The starting design was a nanobody set against an Asp23/Gls24 family envelope stress response protein from the Terrabacteria group.

Target: MVIAPRVLEVITGIAAAKVDGVHSLQNKRVADSWSKTSLNKGVYLETDDEGQVTADIYVYLEYGVNVPAVSMDIQRAVKTAVYNYAEVQVAAVNIHVS

Starting nanobody: QVQLVESGGGLVQAGDSLRLSCAASGRTDDDYLMGWFRQALGKEREFVAVILWSVGLTYYTDSVKGRFTISRDNAKNTVYLQMNSLKPEDTAVYYCARQDDLPTGFFLDPDGYDYWGQGTQVTVSS

This is the structural model for those sequences.
């Protein structure tokens, strides 16, 4: 199965949204002029020069949740889903909470 | 370009089951999201369920979890919504939608979807 790069972002977003305590994903605040297209994202995957994949996930959490605990749950769910569906190992998952 | 046609709506009683179908024409080779949205009279269109076509990964709004199942049939280029244990609150026009540009975070937002069907009415009486 061939997994397109943008499919990894969708897998990541769905995995994050399924975690208890996550209300929704939201766009990051961006400064560049084409940011309207990226406003529909809540997930950014980048590959460094050494081939390591890093995910940045922008989320809105439910009121009253344990933020560190939910953030760790998101990190685990994302790493697991991306590996299971795409055989890609994500080195870091950075959670950005509003 | 891409046309989506819903079917399977109707009038049913609370507790009944109903299966909606959405047949697509004009298929692309790219991956996409297929989803169901619904709009009750006087309300905004709301997300119900989505499936990522290539891998079959699904997501549901909380109010339908455990009752509704989204599925796909690759050979027929068709997505289904199996609706069990229907409640009067499920009464709405149900829309099939497709998003080819796979941005994350917008799979819940109707504004992120490129193609829409005409809608099929589901009415659940008590």
């Amino acid at each position: 199965m061939v997994i397109a790069p943008r499919v990894l972002e969708v897998i990541t977003g769905i995995a994050a949204a399924k975690v208890d305590g996550v209300h929704s994903l939201q766009n990051k605040r961006v400064a560049d002029s084409w940011s309207k297209t990226s406003l529909n994202k809540g997930v950014y995957l980048e590959t460094d020069d050494e081939g390591q994949v890093t995910a940045d996930i922008y989320v809105y959490l439910e009121y009253g949740v344990n933020v560190p605990a939910v953030s760790m749950d998101i990190q685990r769910a994302v790493k697991t889903a991306v590996y299971n569906y795409a055989e890609v190992q994500v080195a870091a998952v950075n959670i950005h909470v509003s | 370009q891409v046309q989506l046609v819903e079917s399977g709506g109707g009038l049913v009683q609370a507790g009944d089951s109903l299966r909606l179908s959405c047949a697509a024409s004009g298929r692309t080779d790219d991956d996409y999201l297929m989803g169901w949205f619904r709009q009750a009279l006087g309300k905004e269109r709301e997300f119900v369920a989505v499936i990522l076509w290539s891998v079959g990964l699904t997501y549901y709004t909380d109010s339908v979890k455990g009752r509704f199942t989204i599925s796909r049939d690759n050979a027929k280029n068709t997505v289904y919504l199996q609706m069990n244990s229907l409640k009067p609150e499920d009464t709405a026009v149900y829309y099939c939608a497709r998003q080819d540009d796979l941005p994350t975070g917008f799979f819940l937002d109707p504004d992120g979807y490129d193609y829409w069907g005409q809608g099929t009415q589901v009415t659940v009486s008590s």

Numbering runs sequentially along each chain, without an antibody scheme. All structures and binding changes were computed, and none was checked by measurement.

The nanobody lay along a largely nonpolar target helix. Its CDR1 residue Asp31 touched that helix at Val7. In CDR2, Leu52, Val55, Leu57 and Tyr59 together covered the target's Val10, Ile11, Ile14, Ala17, Lys18 and, on another helix, Tyr85, while Thr58 made a backbone hydrogen bond with Lys18. In CDR3, Leu102, Thr104 and Phe107 met target Glu9, Val10, Ile14 and Val43, and Phe106 reached a target loop at Leu39 and Asn40.

Each variant was compared with its parent, the best design up to that point. Substitutions always refer to the binder.

## Variant 1: T58E, T104S

T58E with T104S left predicted binding about the same. Glu58 kept the bond to target Lys18, as suits a backbone interaction. Ser104, lacking threonine's methyl group, left target Glu9, Val10 and Val43 and only grazed Leu39, apparently at little cost.

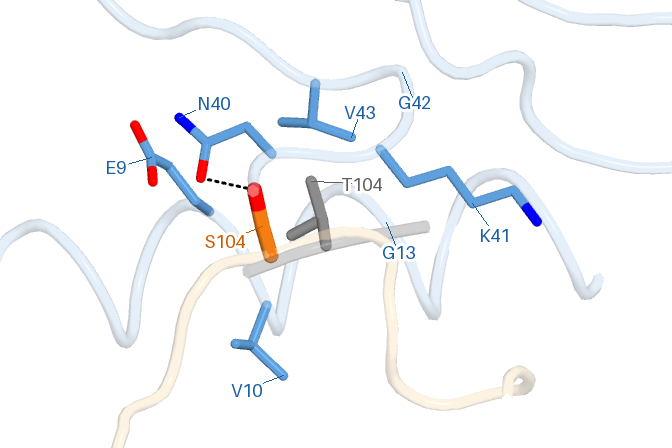
T104S near target Glu9, Val10 and Val43, with the old side chain gray, the new one orange and target residues blue. Dashes in these pictures mark polar contacts in a single prediction; the text follows the consensus of the predictions, so the two can differ.

## Variant 2: S54W, Y59W

Together, S54W and Y59W were predicted to weaken binding. Trp59 covered target Ile14, Ala17 and Lys18 just as tyrosine had, while Trp54 lost serine's faint contact with Met1 and Val7. The bulkier rings found no new partners, though the contacts do not clearly explain the decline.

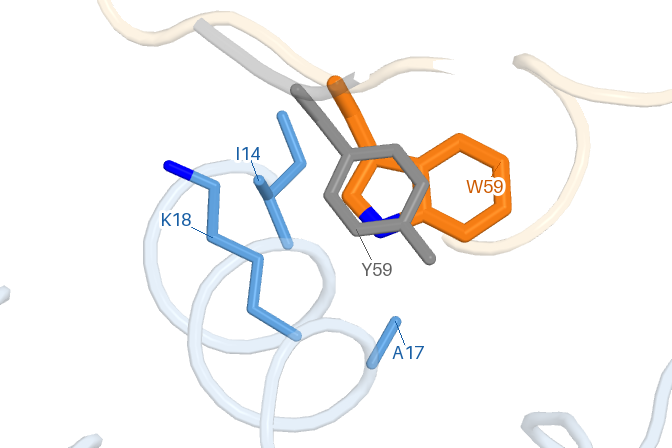
Y59W beside target Ile14, Ala17 and Lys18.

## Variant 3: D31L, F106L, F107W

D31L, F106L and F107W made no clear difference to predicted binding. Leu31 added target Ala4 to Val7, Leu106 kept Leu39 while trading Asn40 for Lys36, and Trp107 spread from Ile14 onto Gly13. These nonpolar replacements seemed tolerable as a set, but the starting design remained the parent.

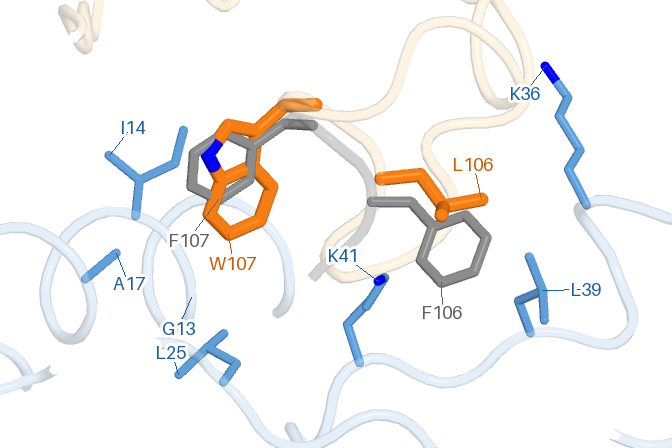
F107W and F106L among target Gly13, Ile14, Lys36 and Leu39.

## Variant 4: D101E

With D101E, predicted binding was essentially unchanged. Asp101 had brushed target Arg6, and the longer glutamate made no lasting contact despite its complementary charge. Binder Leu102 gained a backbone hydrogen bond with Arg6 and Phe106 reached Leu25, without net benefit.

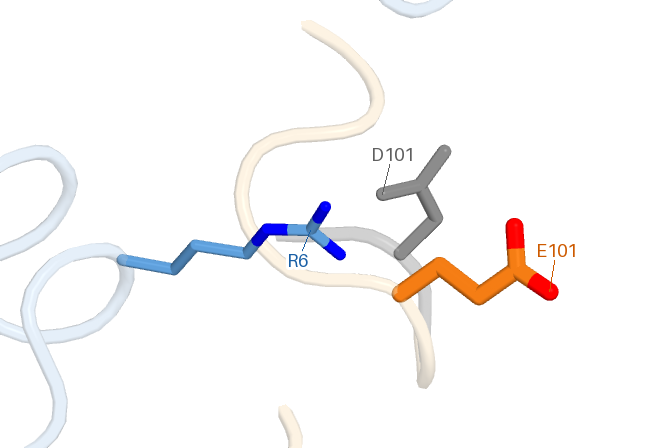
D101E near target Arg6.

## Variant 5: P103R

The P103R variant was predicted to bind better and became the parent. Proline had only skimmed target Lys41, and arginine found no steady partner, but binder Phe106 now rested against Lys41. Removing proline's backbone constraint may have let CDR3 settle more favorably.

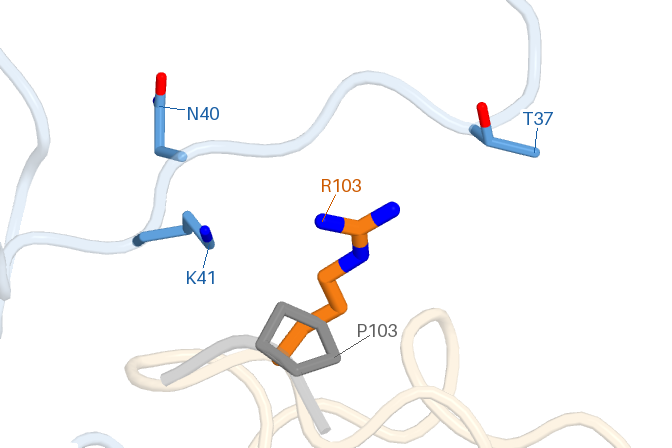
P103R near target Thr37, Asn40 and Lys41.

## Variant 6: L33I, L57Q, G105N

L33I, L57Q and G105N were predicted to weaken binding greatly, and no reliable pose emerged. In the parent, Leu33 touched target Val10, Leu57 lay against Ile11, Ile14 and Tyr85, and Gly105 grazed Leu25 and Lys41. A polar amide in the nonpolar patch, or crowding at the glycine, could have contributed.

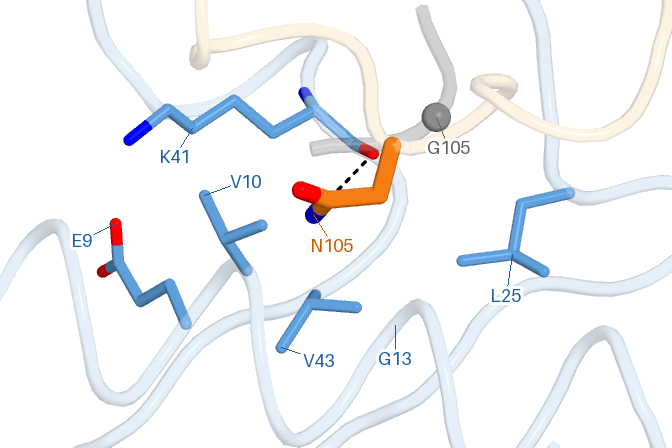
G105N amid target Val10, Leu25, Lys41 and Val43.

## Variant 7: L57Q, Y59F, F107P

Combining L57Q, Y59F and F107P gave much worse predicted binding. Gln57 kept only target Tyr85, Phe59 moved from Ala17 and Lys18 to Ile11 and Ile14, and Pro107 held Ile14 but lost Gly13 and Ala17. A new salt bridge from binder Asp62 to Lys18 evidently could not offset the disturbed nonpolar contacts.

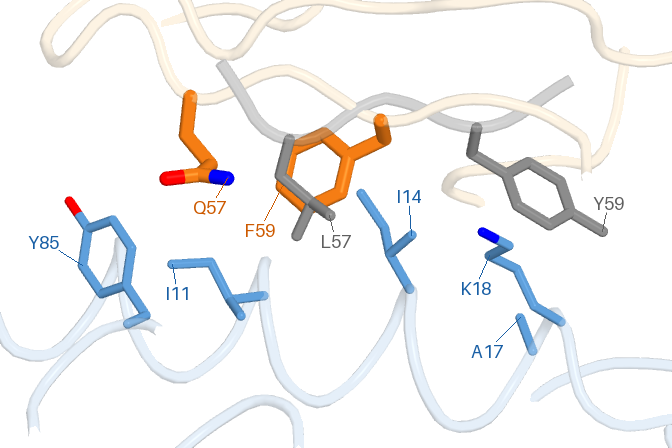
L57Q and Y59F along target Ile11, Ile14, Ala17, Lys18 and Tyr85.

## Variant 8: S54T, L57N, Y59H

The variant carrying S54T, L57N and Y59H was predicted to bind worse. Thr54 lost a glancing contact with target Val7, and His59 preserved those with Ala17 and Lys18. Asn57 kept Ile14 but gave up Ile11 and Tyr85, again suggesting that an amide suited this patch poorly.

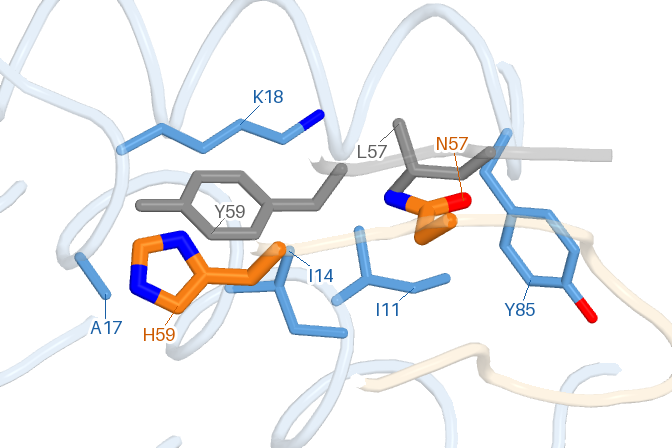
Y59H and L57N facing target Ile11, Ile14, Ala17, Lys18 and Tyr85.

## Variant 9: Y59S, F107Q

Y59S and F107Q were predicted to weaken binding sharply. The two rings had covered target Gly13, Ile14, Ala17 and Lys18, whereas Ser59 merely brushed Ile14 and Gln107 grazed Ser38. Other CDR3 contacts disappeared too, as though the rings had anchored the arrangement.

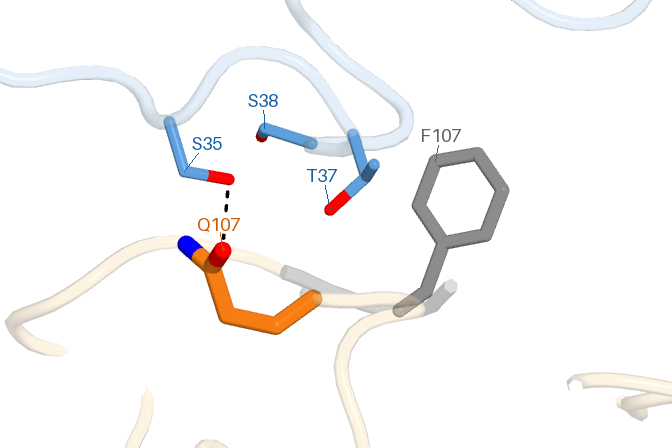
F107Q near target Ser35, Thr37 and Ser38, with the parent laid onto the new pose.

## Variant 10: L33I, L102A, G105P

Predicted binding worsened with L33I, L102A and G105P. Ile33 still met target Val10, and Pro105 lightly touched Asn40 and Lys41. Leu102 had spanned Arg6, Val7 and Val10, but alanine scarcely reached Arg6. The pose shifted, perhaps through lost bulk or a stiffer loop, and new backbone hydrogen bonds with Arg6 did not compensate.

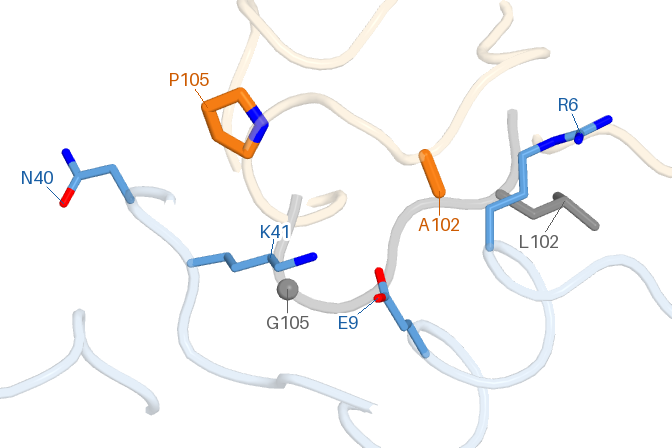
L102A and G105P near target Arg6, Glu9, Asn40 and Lys41, with the parent laid onto the new pose.

## Variant 11: D101Y, F106I

D101Y and F106I were predicted to leave binding roughly level. Tyr101 lost aspartate's light touch on target Arg6, and Ile106 kept Leu39 while exchanging Lys41 for Asn27. The pose moved and binder Thr104 switched to Leu39, suggesting that this edge allowed several comparable arrangements.

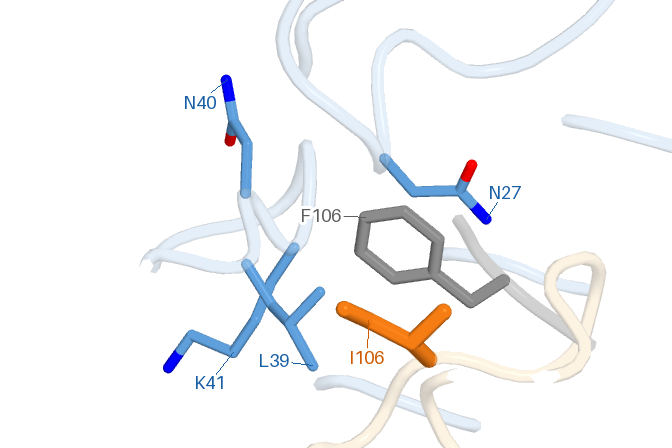
F106I beside target Asn27, Leu39, Asn40 and Lys41.

## Variant 12: T58S, L102I, F106L

With T58S, L102I and F106L, the nanobody was predicted to bind worse. Ser58 retained the backbone bond to target Lys18, but Ile102 kept only Val10 and Leu106 only Leu39, although binder Asp101 gained a salt bridge with Arg6. Since F106L had been tolerated in other company, suspicion fell on isoleucine, which branches nearer the backbone than leucine.

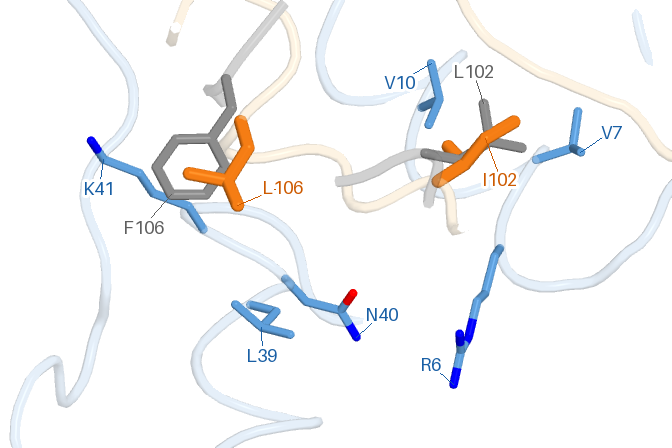
L102I and F106L near target Arg6, Val7, Val10, Leu39 and Lys41.

## Variant 13: T104K

T104K had little predicted effect on binding. Lysine abandoned threonine's contacts with target Glu9, Val10 and Val43 and formed no lasting salt bridge. As in the serine variant, those contacts appeared dispensable.

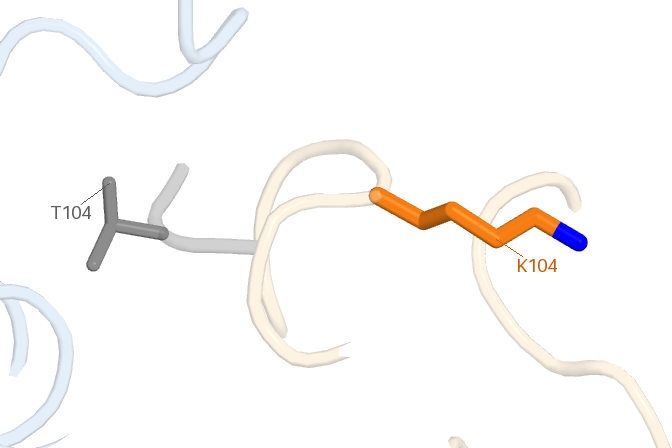
T104K, with the parent laid onto the new pose and no target residue close enough to draw.

## Variant 14: D29S, L108R, D111G

D29S, L108R and D111G were predicted to strengthen binding, and all were carried forward. None of the old residues had held the target, nor did Ser29 or Gly111. Arg108, a long hydrogen-bond donor, reached the backbone of target His23 on a strand, while binder Phe106 let go of Leu39. The new bond plausibly helped, but was never tested alone.

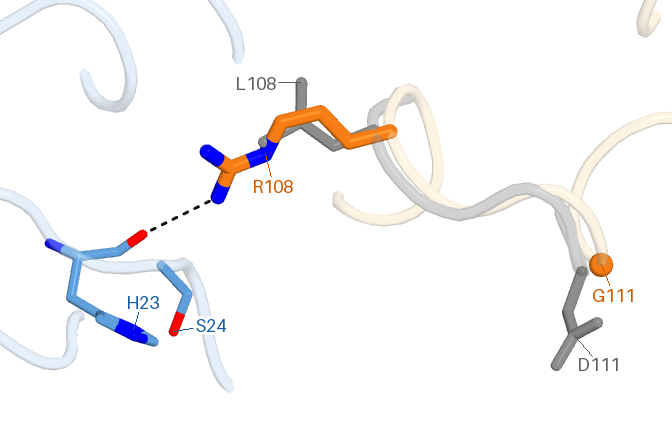
L108R and D111G, with target His23 and Ser24.

## Variant 15: L33Y, F107P

L33Y with F107P was predicted to bind far worse, leaving no dependable pose. Leu33 had touched target Val10, and Phe107 had covered Ile14 and Ala17. Tyrosine may have crowded the first site, while proline removed a broad ring from the second.

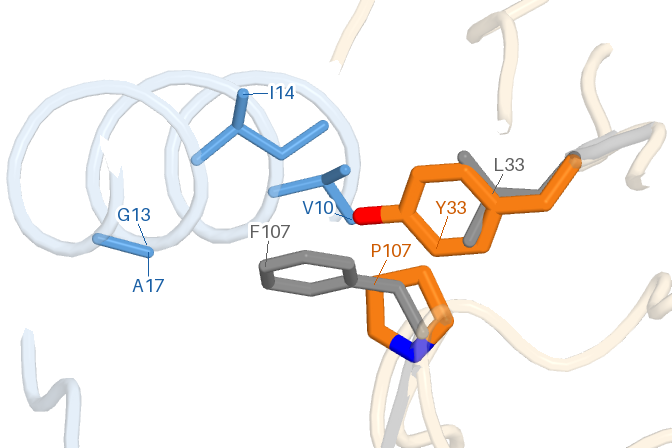
F107P and L33Y near target Val10, Gly13, Ile14 and Ala17, with the variant laid onto the parent's pose.

## Variant 16: L33H

L33H alone was predicted to weaken binding severely, and the complex could not be modelled with confidence. Leucine had offered target Val10 an aliphatic partner, which isoleucine had also managed. Histidine's flat, polar ring probably mismatched the site in shape or chemistry.

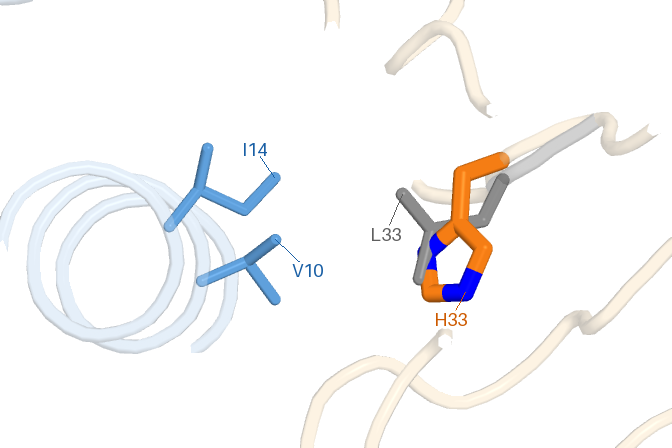
L33H near target Val10 and Ile14, with the variant laid onto the parent's pose.

## Variant 17: Q99D, P110E

Q99D and P110E were predicted to strengthen binding and were kept. Neither position held the target before or after. Binder Asp101 gained a backbone hydrogen bond with target Arg6, while Tyr59 lost contact with Ile14. The benefit was presumably indirect, through CDR3 shape or charge.

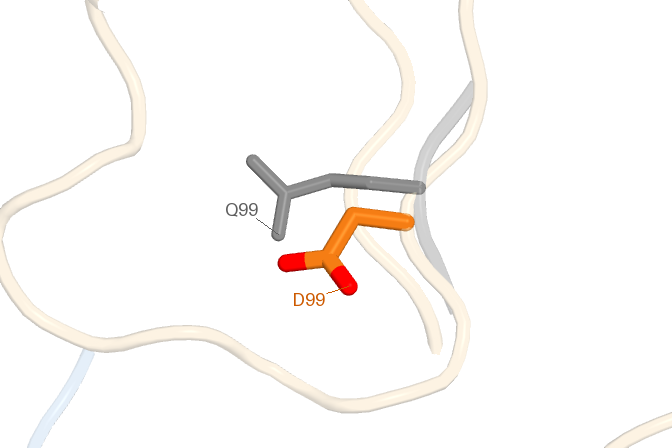
Q99D, with no target residue close enough to draw.

## The resulting design

Variant 17 was the best overall, with a confidently modelled interface and far better predicted binding than the start. It carried D29S, Q99D, P103R, L108R, P110E and D111G.

Final nanobody: QVQLVESGGGLVQAGDSLRLSCAASGRTSDDYLMGWFRQALGKEREFVAVILWSVGLTYYTDSVKGRFTISRDNAKNTVYLQMNSLKPEDTAVYYCARDDDLRTGFFRDEGGYDYWGQGTQVTVSS

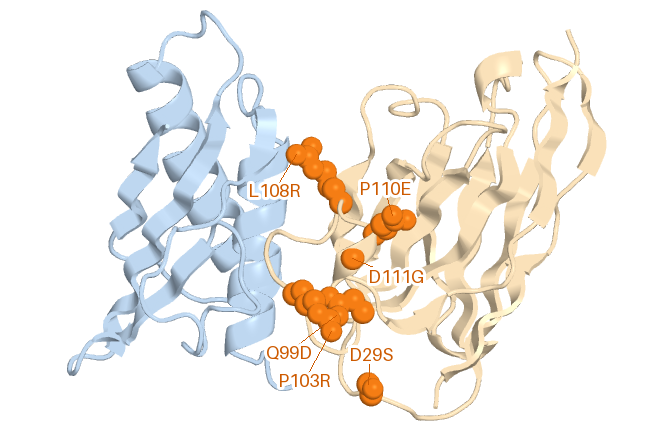
The final complex, with the target pale blue, the binder pale orange and the changed side chains as orange spheres.

The predictions favored keeping the target helix from Val7 to Ala17 under nonpolar cover. On the binder, that meant an aliphatic residue at 33 against target Val10, leucine at 57 against Ile11, Ile14 and Tyr85, leucine at 102 against Arg6, Val7 and Val10, and aromatic rings at 59 and 107 near Ala17. Only position 33 among these was tested alone.

Around this core, the favored design made polar links from binder Thr58, Asp101, Arg108 and Asp109 to target Lys18, Arg6, His23 and Lys41, respectively. Position 104 was permissive, and 106 accepted several nonpolar side chains near target Leu39. Every predicted gain included changes to CDR3 residues that had made little or no contact, twice with the removal of a proline.

The predictions argued against histidine at 33 and, less directly, against tyrosine there, amides at 57, alanine or isoleucine at 102, and stripping the rings from 59 and 107.